Target, glutamyl-tRNA amidotransferase: MNLTEQINIDIKNAMLAKDAAKLAALRAVKAELLLEASKGGNAEITEEVGQKLVMKLVKQRKDALEIYLTQKRQDLADVEQFQIDVLNTYLPKQMDEAEIRVAVKEIIVQTGASSPSDMGKVMGVATAKLAGKADGKIISAIVKEELAK

Starting minibinder, 94 residues: MEEELERLFETFRADFRRYLPELRRRVRARGLGPEEAREAVEAGATAYYRAQLTAALEAFYDEHPPTDDDERIYYRAAQLRHELDAEVARLIAQ

Here is the predicted structure of the unmutated complex.
């Protein structure tokens, strides 16, 4: 079942359950899918494009979440976190920063890397092992930090 | 219903244009360095934009729930949202 079909089903179910917070996240995805489809003459959305759309929506909510936490607005932060959780169900499981760091430390040991000059060696392994589970920019930042220790 | 949606977006645009100068004044009063001030404005403006527009859109959808066969409202909202995103980004960058 493609993302568009699943989103339509999930909107119907959320409406029946009167789950307003979930509807907010799902309707955002629906709107983006429709706009994206119009660019290709109503072509179906590929899995890759659909994942990029959902990841963008997650990032927007993560940015807002951090701002609300800084403002001590836990009420608004909780709303953002809930929507992030809803959206993540449409993505492959993503590693958090702590999980990425653990994996990177293991790769550093495995490759025998000891200094920043070994970054290419570590990145080659990390990119292959963590593909689809972690953002390459985050992997690169963590590798740089760990090799500088 | 598209006219109500368009009015919602125009009202929000006006509200944001009033909010942004007030935010800039408050940030200037903090005495931050240039980069820190820019980040503070961007963060505050983004949080305001997201919270206020989301609340308005959800109220609109609650009042006018679209059906599976009536996707025009979702499509129009996405168009208006992307136009507003671009305008907001330009205003913040000033």
């Amino acid at each position: 079942m493609n993302l568009t079909e699943q989103i339509n089903i999930d909107i119907k179910n959320a409406m029946l359950a009167k789950d307003a917070a979930k509807l907010a996240a799902l309707r955002a995805v629906k709107a983006e899918l429709l706009l994206e489809a119009s660019k290709g003459g109503n072509a179906e959305i590929t899995e890759e494009v659909g994942q990029k759309l959902v990841m963008k929506l997650v990032k927007q909510r993560k940015d807002a979440l951090e701002i609300y936490l800084t403002q001590k607005r836990q009420d608004l932060a909780d709303v953002e976190q809930f929507q992030i959780d809803v959206l993540n169900t449409y993505l492959p499981k993503q590693m958090d920063e702590a999980e990425i760091r653990v994996a990177v430390k293991e790769i550093i040991v495995q490759t025998g890397a000891s200094s920043p000059s070994d970054m290419g060696k570590v990145m080659g392994v990390a990119t292959a092992k963590l593909a689809g589970k972690a953002d390459g920019k985050i992997i690169s930042a963590i590798v740089k930090e760990e090799l500088a220790k | 219903m598209e006219e109500e949606l368009e009015r919602l977006f125009e009202t929000f645009r006006a509200d944001f244009r009033r909010y942004l100068p007030e935010l800039r004044r408050r940030v200037r009063a903090r005495g931050l360095g240039p980069e820190e001030a820019r980040e503070a404005v961007e963060a505050g403006a983004t949080a305001y934009y997201r919270a206020q527009l989301t609340a308005a859109l959800e109220a609109f959808y609650d009042e006018h729930p679209p059906t599976d066969d009536d996707e025009r409202i979702y499509y129009r909202a996405a168009q208006l949202r992307h136009e507003l995103d671009a305008e907001v980004a330009r205003l913040i960058a000033q």

The site was mostly helical and had two patches. Binder helix 2 lay against target R61, I67, Y68 and E80, then reached across to target A24 and R27. Binder helix 3 covered that second patch, from target R27 to S38. All structures and binding outcomes here were computed, not measured. Substitutions were made in the binder, always on the best design so far, called the reference.

## Step 1: R50->D

Binder R50, in helix 2, formed a salt bridge with target E80 while lying against the like-charged target R61. The model predicted severely impaired binding for R50->D. No reliable pose emerged. Aspartate probably turned the attraction to target E80 into repulsion.

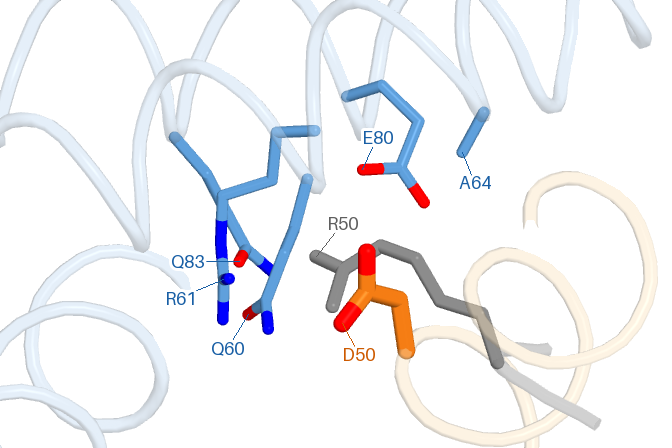
R50->D near target R61 and E80, with the old side chain gray, the new one orange and target residues blue. Only one of the repeated predictions is pictured each time, with dashes for its possible hydrogen bonds; only those that persist from model to model count as bonds in the text.

## Step 2: P66->V/E71->V/Y75->L

Binder loop residue P66 grazed target M15 and R27. In helix 3, E71 paired with target K30, and Y75 rested on target L34, L35 and S38. With all three substitutions in place, the binder was expected to bind worse. Its placement was uncertain. Losing the charge pair or the broad ring may have contributed.

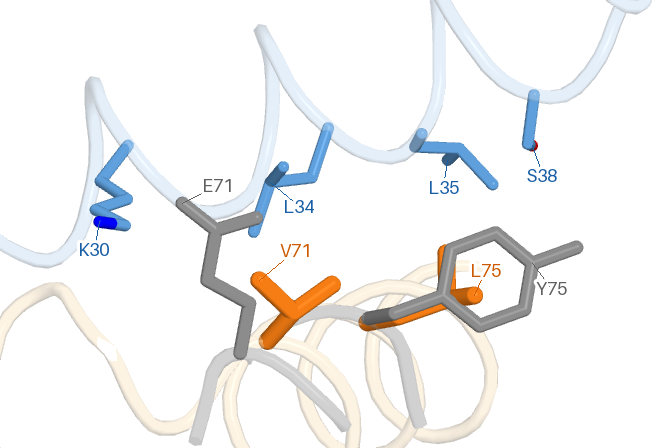
Y75->L and E71->V beside target K30, L34, L35 and S38.

## Step 3: Y74->E

Binder Y74, in helix 3, hydrogen-bonded to target R27 and lay against target K30 and L34. The computed binding call for Y74->E was an improvement, and it became the reference. E74 formed a salt bridge with target K30, and binder Y75 gained a hydrogen bond to target S38. In this setting, those gains apparently outweighed the lost ring contacts.

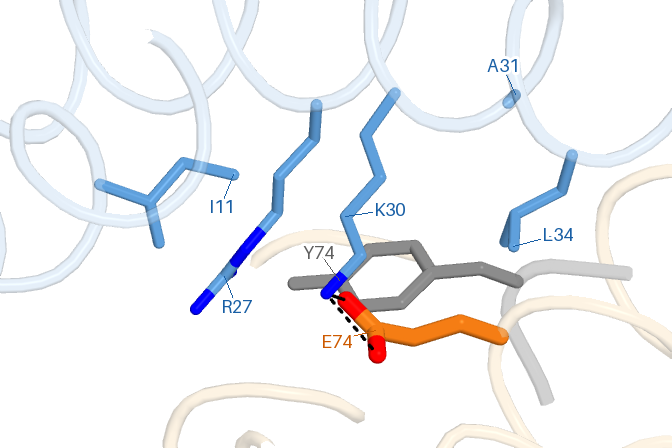
Y74->E among target R27, K30, A31 and L34.

## Step 4: Y61->D/P66->W/Q79->M

Binder Y61, in helix 2, leaned on target R27, which binder P66 only brushed. Q79 in helix 3 grazed target L35. According to the model, the trio likely diminished binding sharply. D61 paired with target R27 and W66 met target K12 and M15, but the binder shifted and its E71 lost target K30. The new contacts seemingly could not offset that rearrangement.

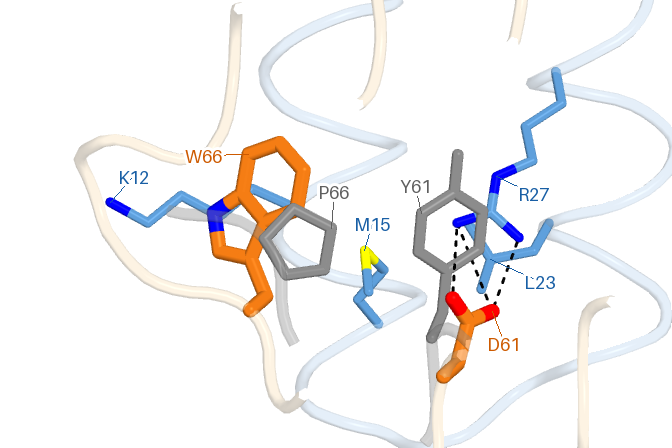
Y61->D and P66->W near target K12, M15 and R27, with the old binder laid onto the new pose.

## Step 5: T46->M/R50->V/P65->L

Binder T46 (helix 2) and P65 (loop) lightly touched target Y68 and M15 respectively, while binder R50 bridged to target E80. All told, the variant was predicted to bind far more weakly. It had no dependable pose. Losing the bridge was a plausible cause, as in step 1.

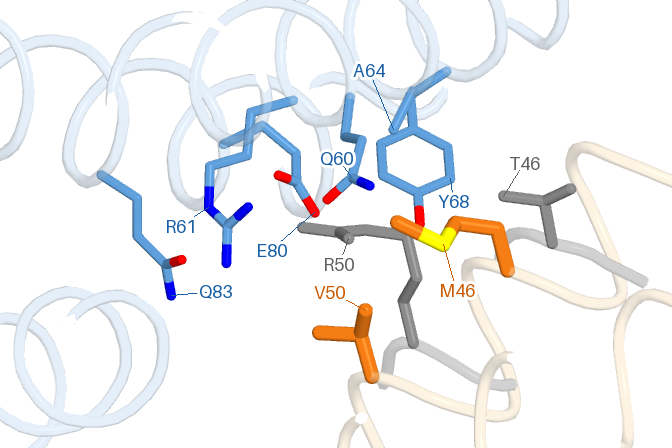
R50->V and T46->M near target R61, Y68 and E80, laid onto the earlier pose.

## Step 6: Y61->F/P65->N/Q79->F

Binder Y61 rested on target R27, while binder P65 and Q79 skimmed target M15 and L35 respectively. These substitutions left the modelled binder much less sticky toward the target. It could not be placed reliably, and the sparse original contacts did not explain the loss.

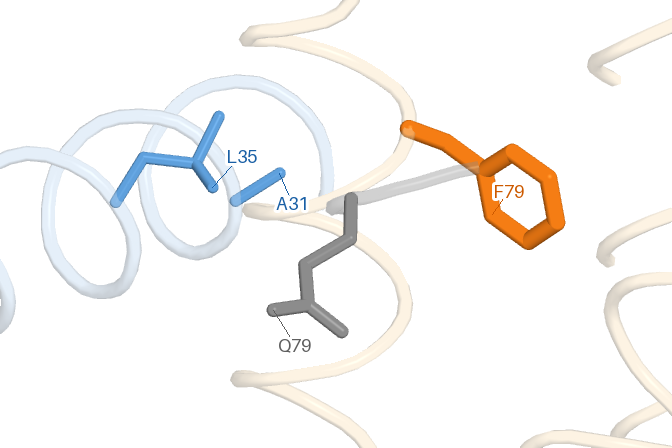
Q79->F near target A31 and L35, laid onto the earlier pose.

## Step 7: D85->E

Binder D85, in helix 3, had no lasting target contact. The model returned essentially unaltered binding for D85->E, and the reference stayed. The longer acid also found no partner, which probably explained the indifference.

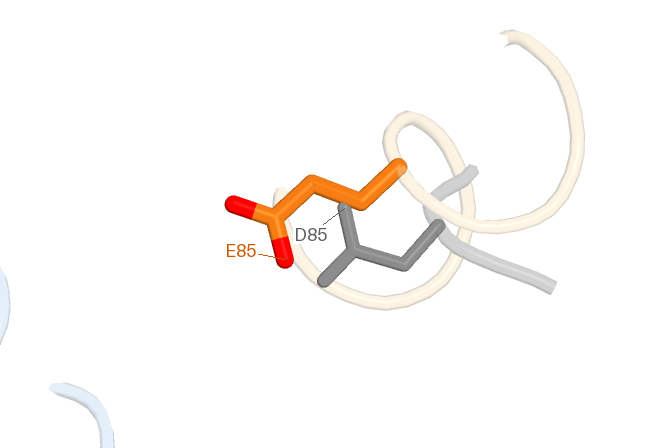
D85->E, with no target residue close enough to draw.

## Step 8: E74->D

Binder E74 both lay along target K30 and paired with its charge. With E74->D in place, the binder was expected to bind far worse. Aspartate kept the salt bridge but lost the packing, and binder D68 and Y75 lost their bonds to target K12 and S38 respectively. Charge alone seemed insufficient without reach.

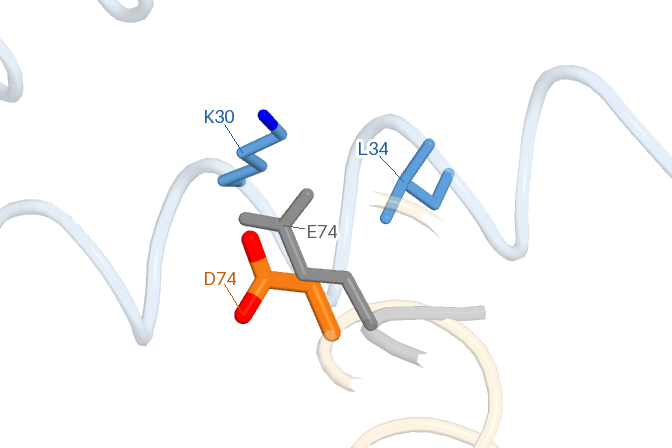
E74->D beside target K30 and L34.

## Step 9: R50->Q/Y75->W

Binder R50 touched target A64 and bridged to target E80, while binder Y75 contacted target L34 and hydrogen-bonded to target S38. Computed binding was greatly weakened relative to the reference. No trustworthy pose remained. Glutamine lacks the charge and tryptophan the hydroxyl, so either could have been responsible.

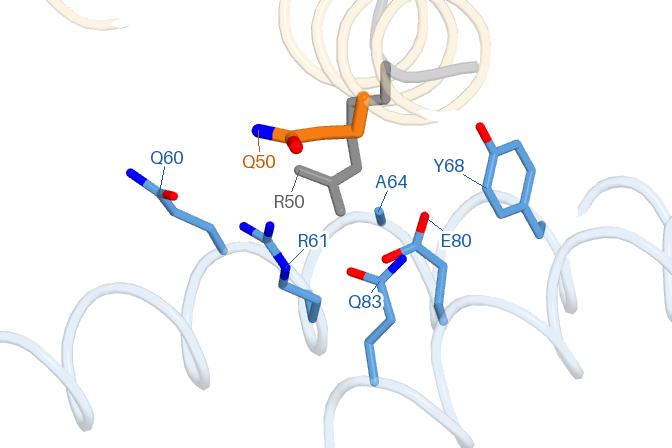
R50->Q near target R61, A64 and E80.

## Step 10: E71->W/A78->F

Binder E71 paired with target K30, and A78, also in helix 3, nestled against target A31 and L35. The model indicated that this pair likely diminished binding severely. The pose was unresolved. Phenylalanine may have crowded a close helix contact, although a salt bridge was removed too.

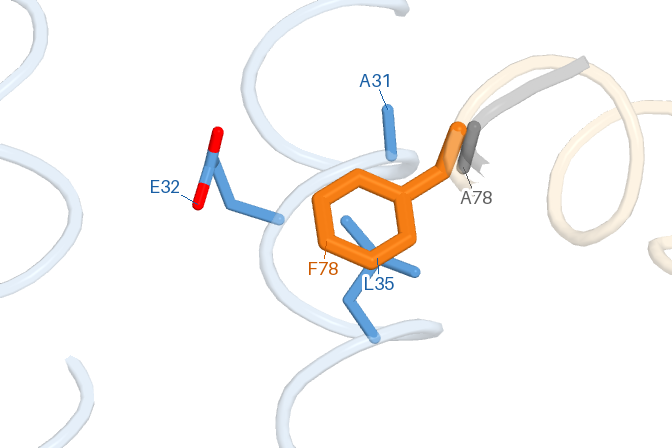
A78->F against target A31, E32 and L35, laid onto the earlier pose.

## Step 11: A40->R/A43->Y

In binder helix 2, A40 had no stable partner and A43 touched target I67 and Q71. Overall, the variant was predicted to bind more strongly, and it became the reference. R40 hydrogen-bonded to target Q71. Y43 spread over target I67, Y68, Q71 and R73, hydrogen-bonding to the last. The larger side chains probably used surface that alanine could not reach, though their contributions were not separated.

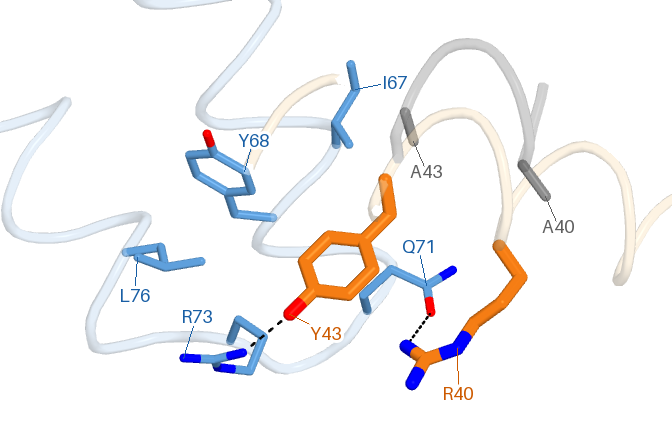
A43->Y and A40->R beside target I67, Y68, Q71 and R73.

## Step 12: P65->L/D68->E/E74->Y

In the binder's loop, P65 had no persistent contact and D68 paired with target K12. Binder E74 paired with target K30. The substitutions made the modelled binder stickier, and all three were carried forward.

L65 brushed target M15, and E68 had no steady partner. The restored Y74 covered target R27, K30, A31 and L34, hydrogen-bonding to the first. Binder D62 gained a bridge to target R27, while binder E71 lost its bridge to target K30. Given step 3, the value of tyrosine probably depended on the surrounding substitutions.

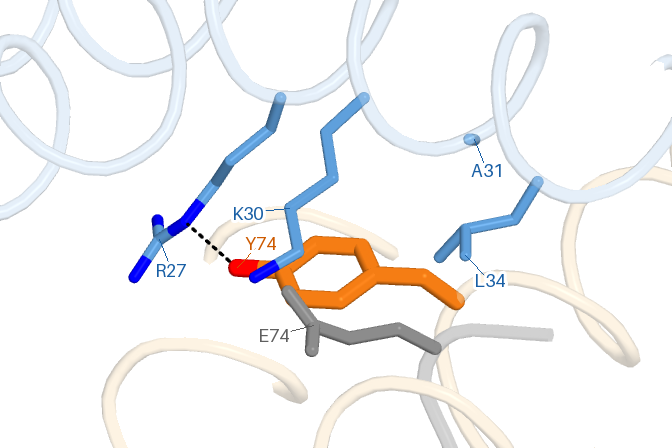
E74->Y among target R27, K30, A31 and L34.

## Step 13: D85->E

Binder D85 still had no regular target contact. The model predicted impaired binding for D85->E on this reference. E85 remained unpartnered, yet the pose moved: binder R40 lost its bond to target Q71, and binder Y43 left target I67 for Q60. Local contacts did not explain the difference from step 7.

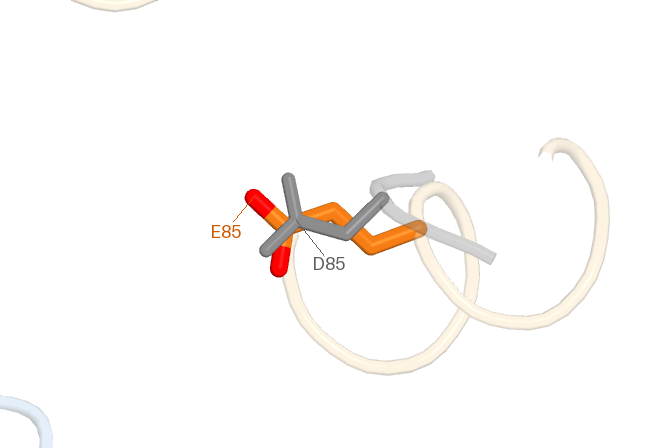
D85->E, with no target residue within drawing range.

## Step 14: Y48->F

Binder Y48, in helix 2, had no consistent target partner. With Y48->F in place, the binder was expected to bind about the same, and the reference stayed. F48 also made no steady contact, suggesting that the hydroxyl mattered little.

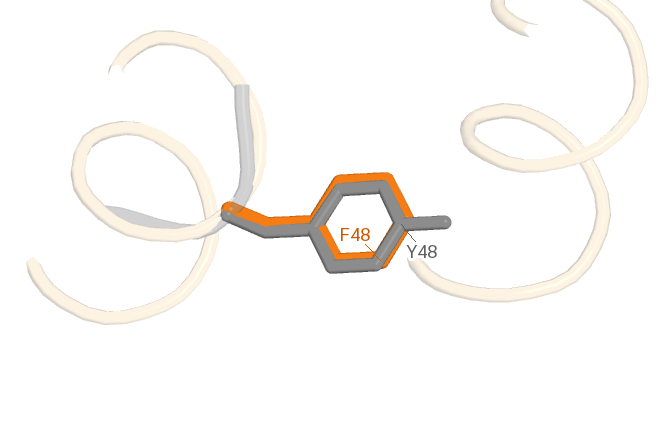
Y48->F, with no target residue near enough to show.

## Step 15: Y74->E/H82->N

Binder Y74 covered target R27, K30, A31 and L34. H82, in helix 3, hydrogen-bonded to target E32 and touched target L35. Computed binding was weakened relative to the reference. Binder E74, D69 and E71 all paired with target K30, but binder E58 and D62 lost their bridges to target R27, and N82 kept only target L35. Losses at target R27 or E32 may have outweighed the gains here.

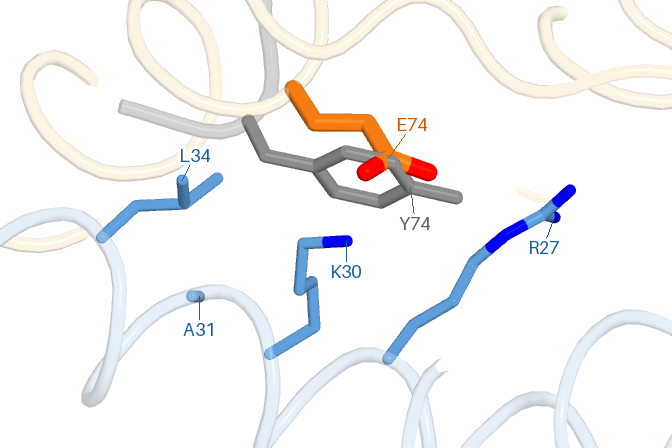
Y74->E beside target R27, K30, A31 and L34.

## Step 16: D70->A/E71->D/D85->E

In binder helix 3, D70 and D85 lacked stable contacts, while E71 rested on target L34. By the model's account, the trio likely diminished binding greatly. D71 kept that contact and paired with target K30, but the pose shifted, taking binder R40 and Y43 off target Q71 and I67. The resemblance to step 13 suggested that D85->E contributed.

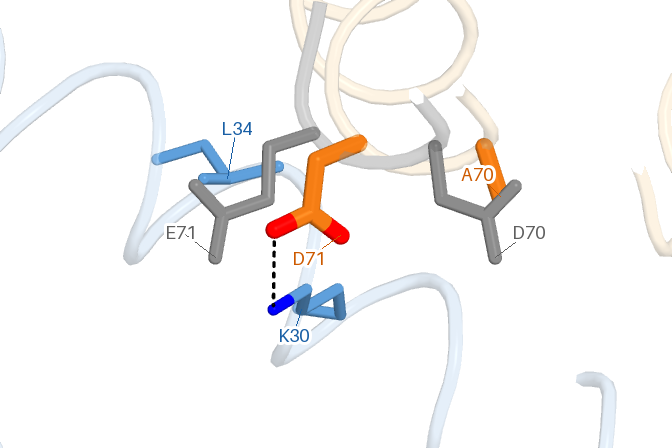
E71->D and D70->A near target K30 and L34.

## Step 17: E42->R/E58->K/D62->H

In binder helix 2, E42 touched target I67, while E58 and D62 both bridged to target R27. Taken together, the variant was predicted to bind far more weakly. The binder moved, bringing K58 against target R61, E80 and Q83 and leaving R42 and H62 unpartnered. Removing both acids, one for a positive charge, probably undid the hold on target R27.

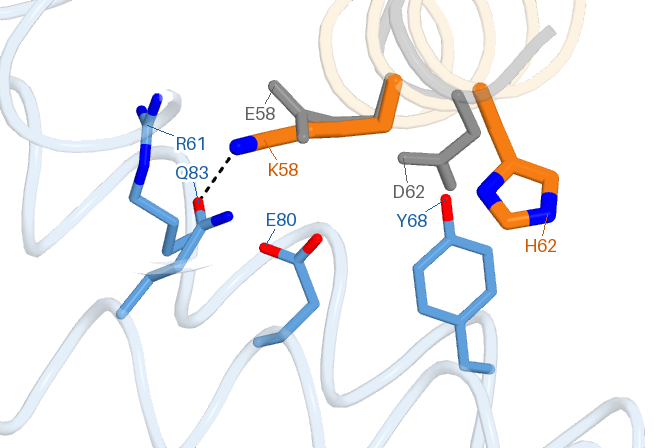
E58->K and D62->H with target R61, E80 and Q83, the old binder laid onto the new pose.

## Step 18: Y43->A/D85->E

Binder Y43 covered target I67, Y68, Q71 and R73, while binder D85 had no steady partner. The pair rendered the modelled binder less sticky. A43 kept only target I67, and binder R40 lost its bond to target Q71. The missing ring plausibly mattered, but D85->E alone had also lowered predicted binding on this reference.

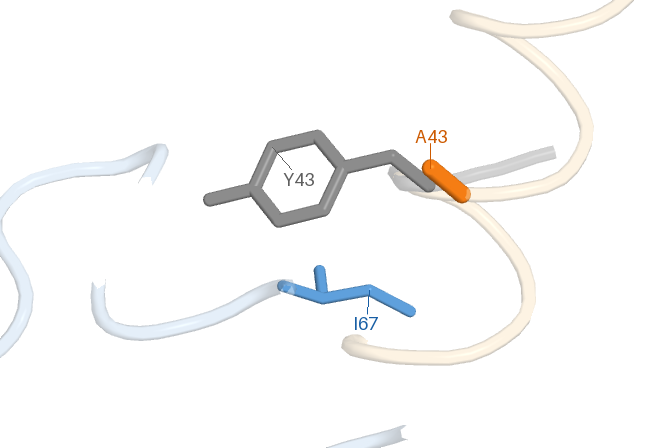
Y43->A beside target I67, with the old binder laid onto the new pose.

## Final design

The best design came from step 12 and was predicted to bind far better than the start. It carried A40->R/A43->Y/P65->L/D68->E, with position 74 back at tyrosine.

Final sequence: MEEELERLFETFRADFRRYLPELRRRVRARGLGPEEARERVEYGATAYYRAQLTAALEAFYDEHLPTEDDERIYYRAAQLRHELDAEVARLIAQ

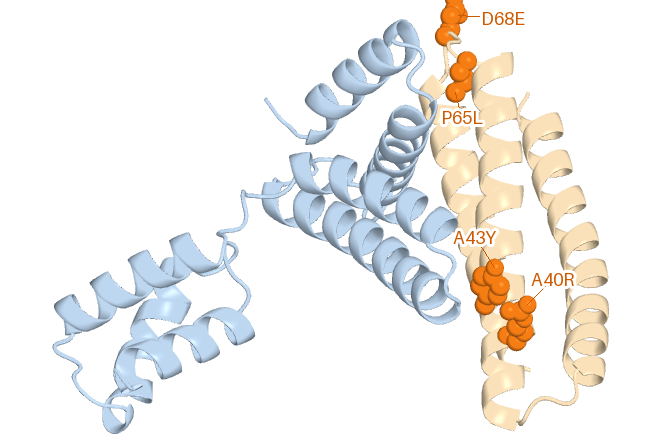
The final complex, target pale blue and binder pale orange, with side chains that differ from the start as orange spheres.

On binder helix 2, the predictions favored a long hydrogen-bond donor at 40 together with tyrosine at 43, covering the target surface from I67 to R73. They also favored arginine at 50 facing target E80, and acids at 58 and 62 alongside binder Y61, around target R27.

On binder helix 3, they favored Y75 over target L34, L35 and S38, small A78 against target A31, and H82 at target E32, although these positions were changed only in combinations. Position 74 needed reach, with glutamate or tyrosine preferred depending on context.

The predictions argued against aspartate at binder position 50 or 74, and against combinations that replaced binder E71, enlarged A78 or removed the acids facing target R27. New salt bridges did not rescue designs whose pose shifted, and even a conservative substitution without target contacts, D85->E, was not reliably harmless.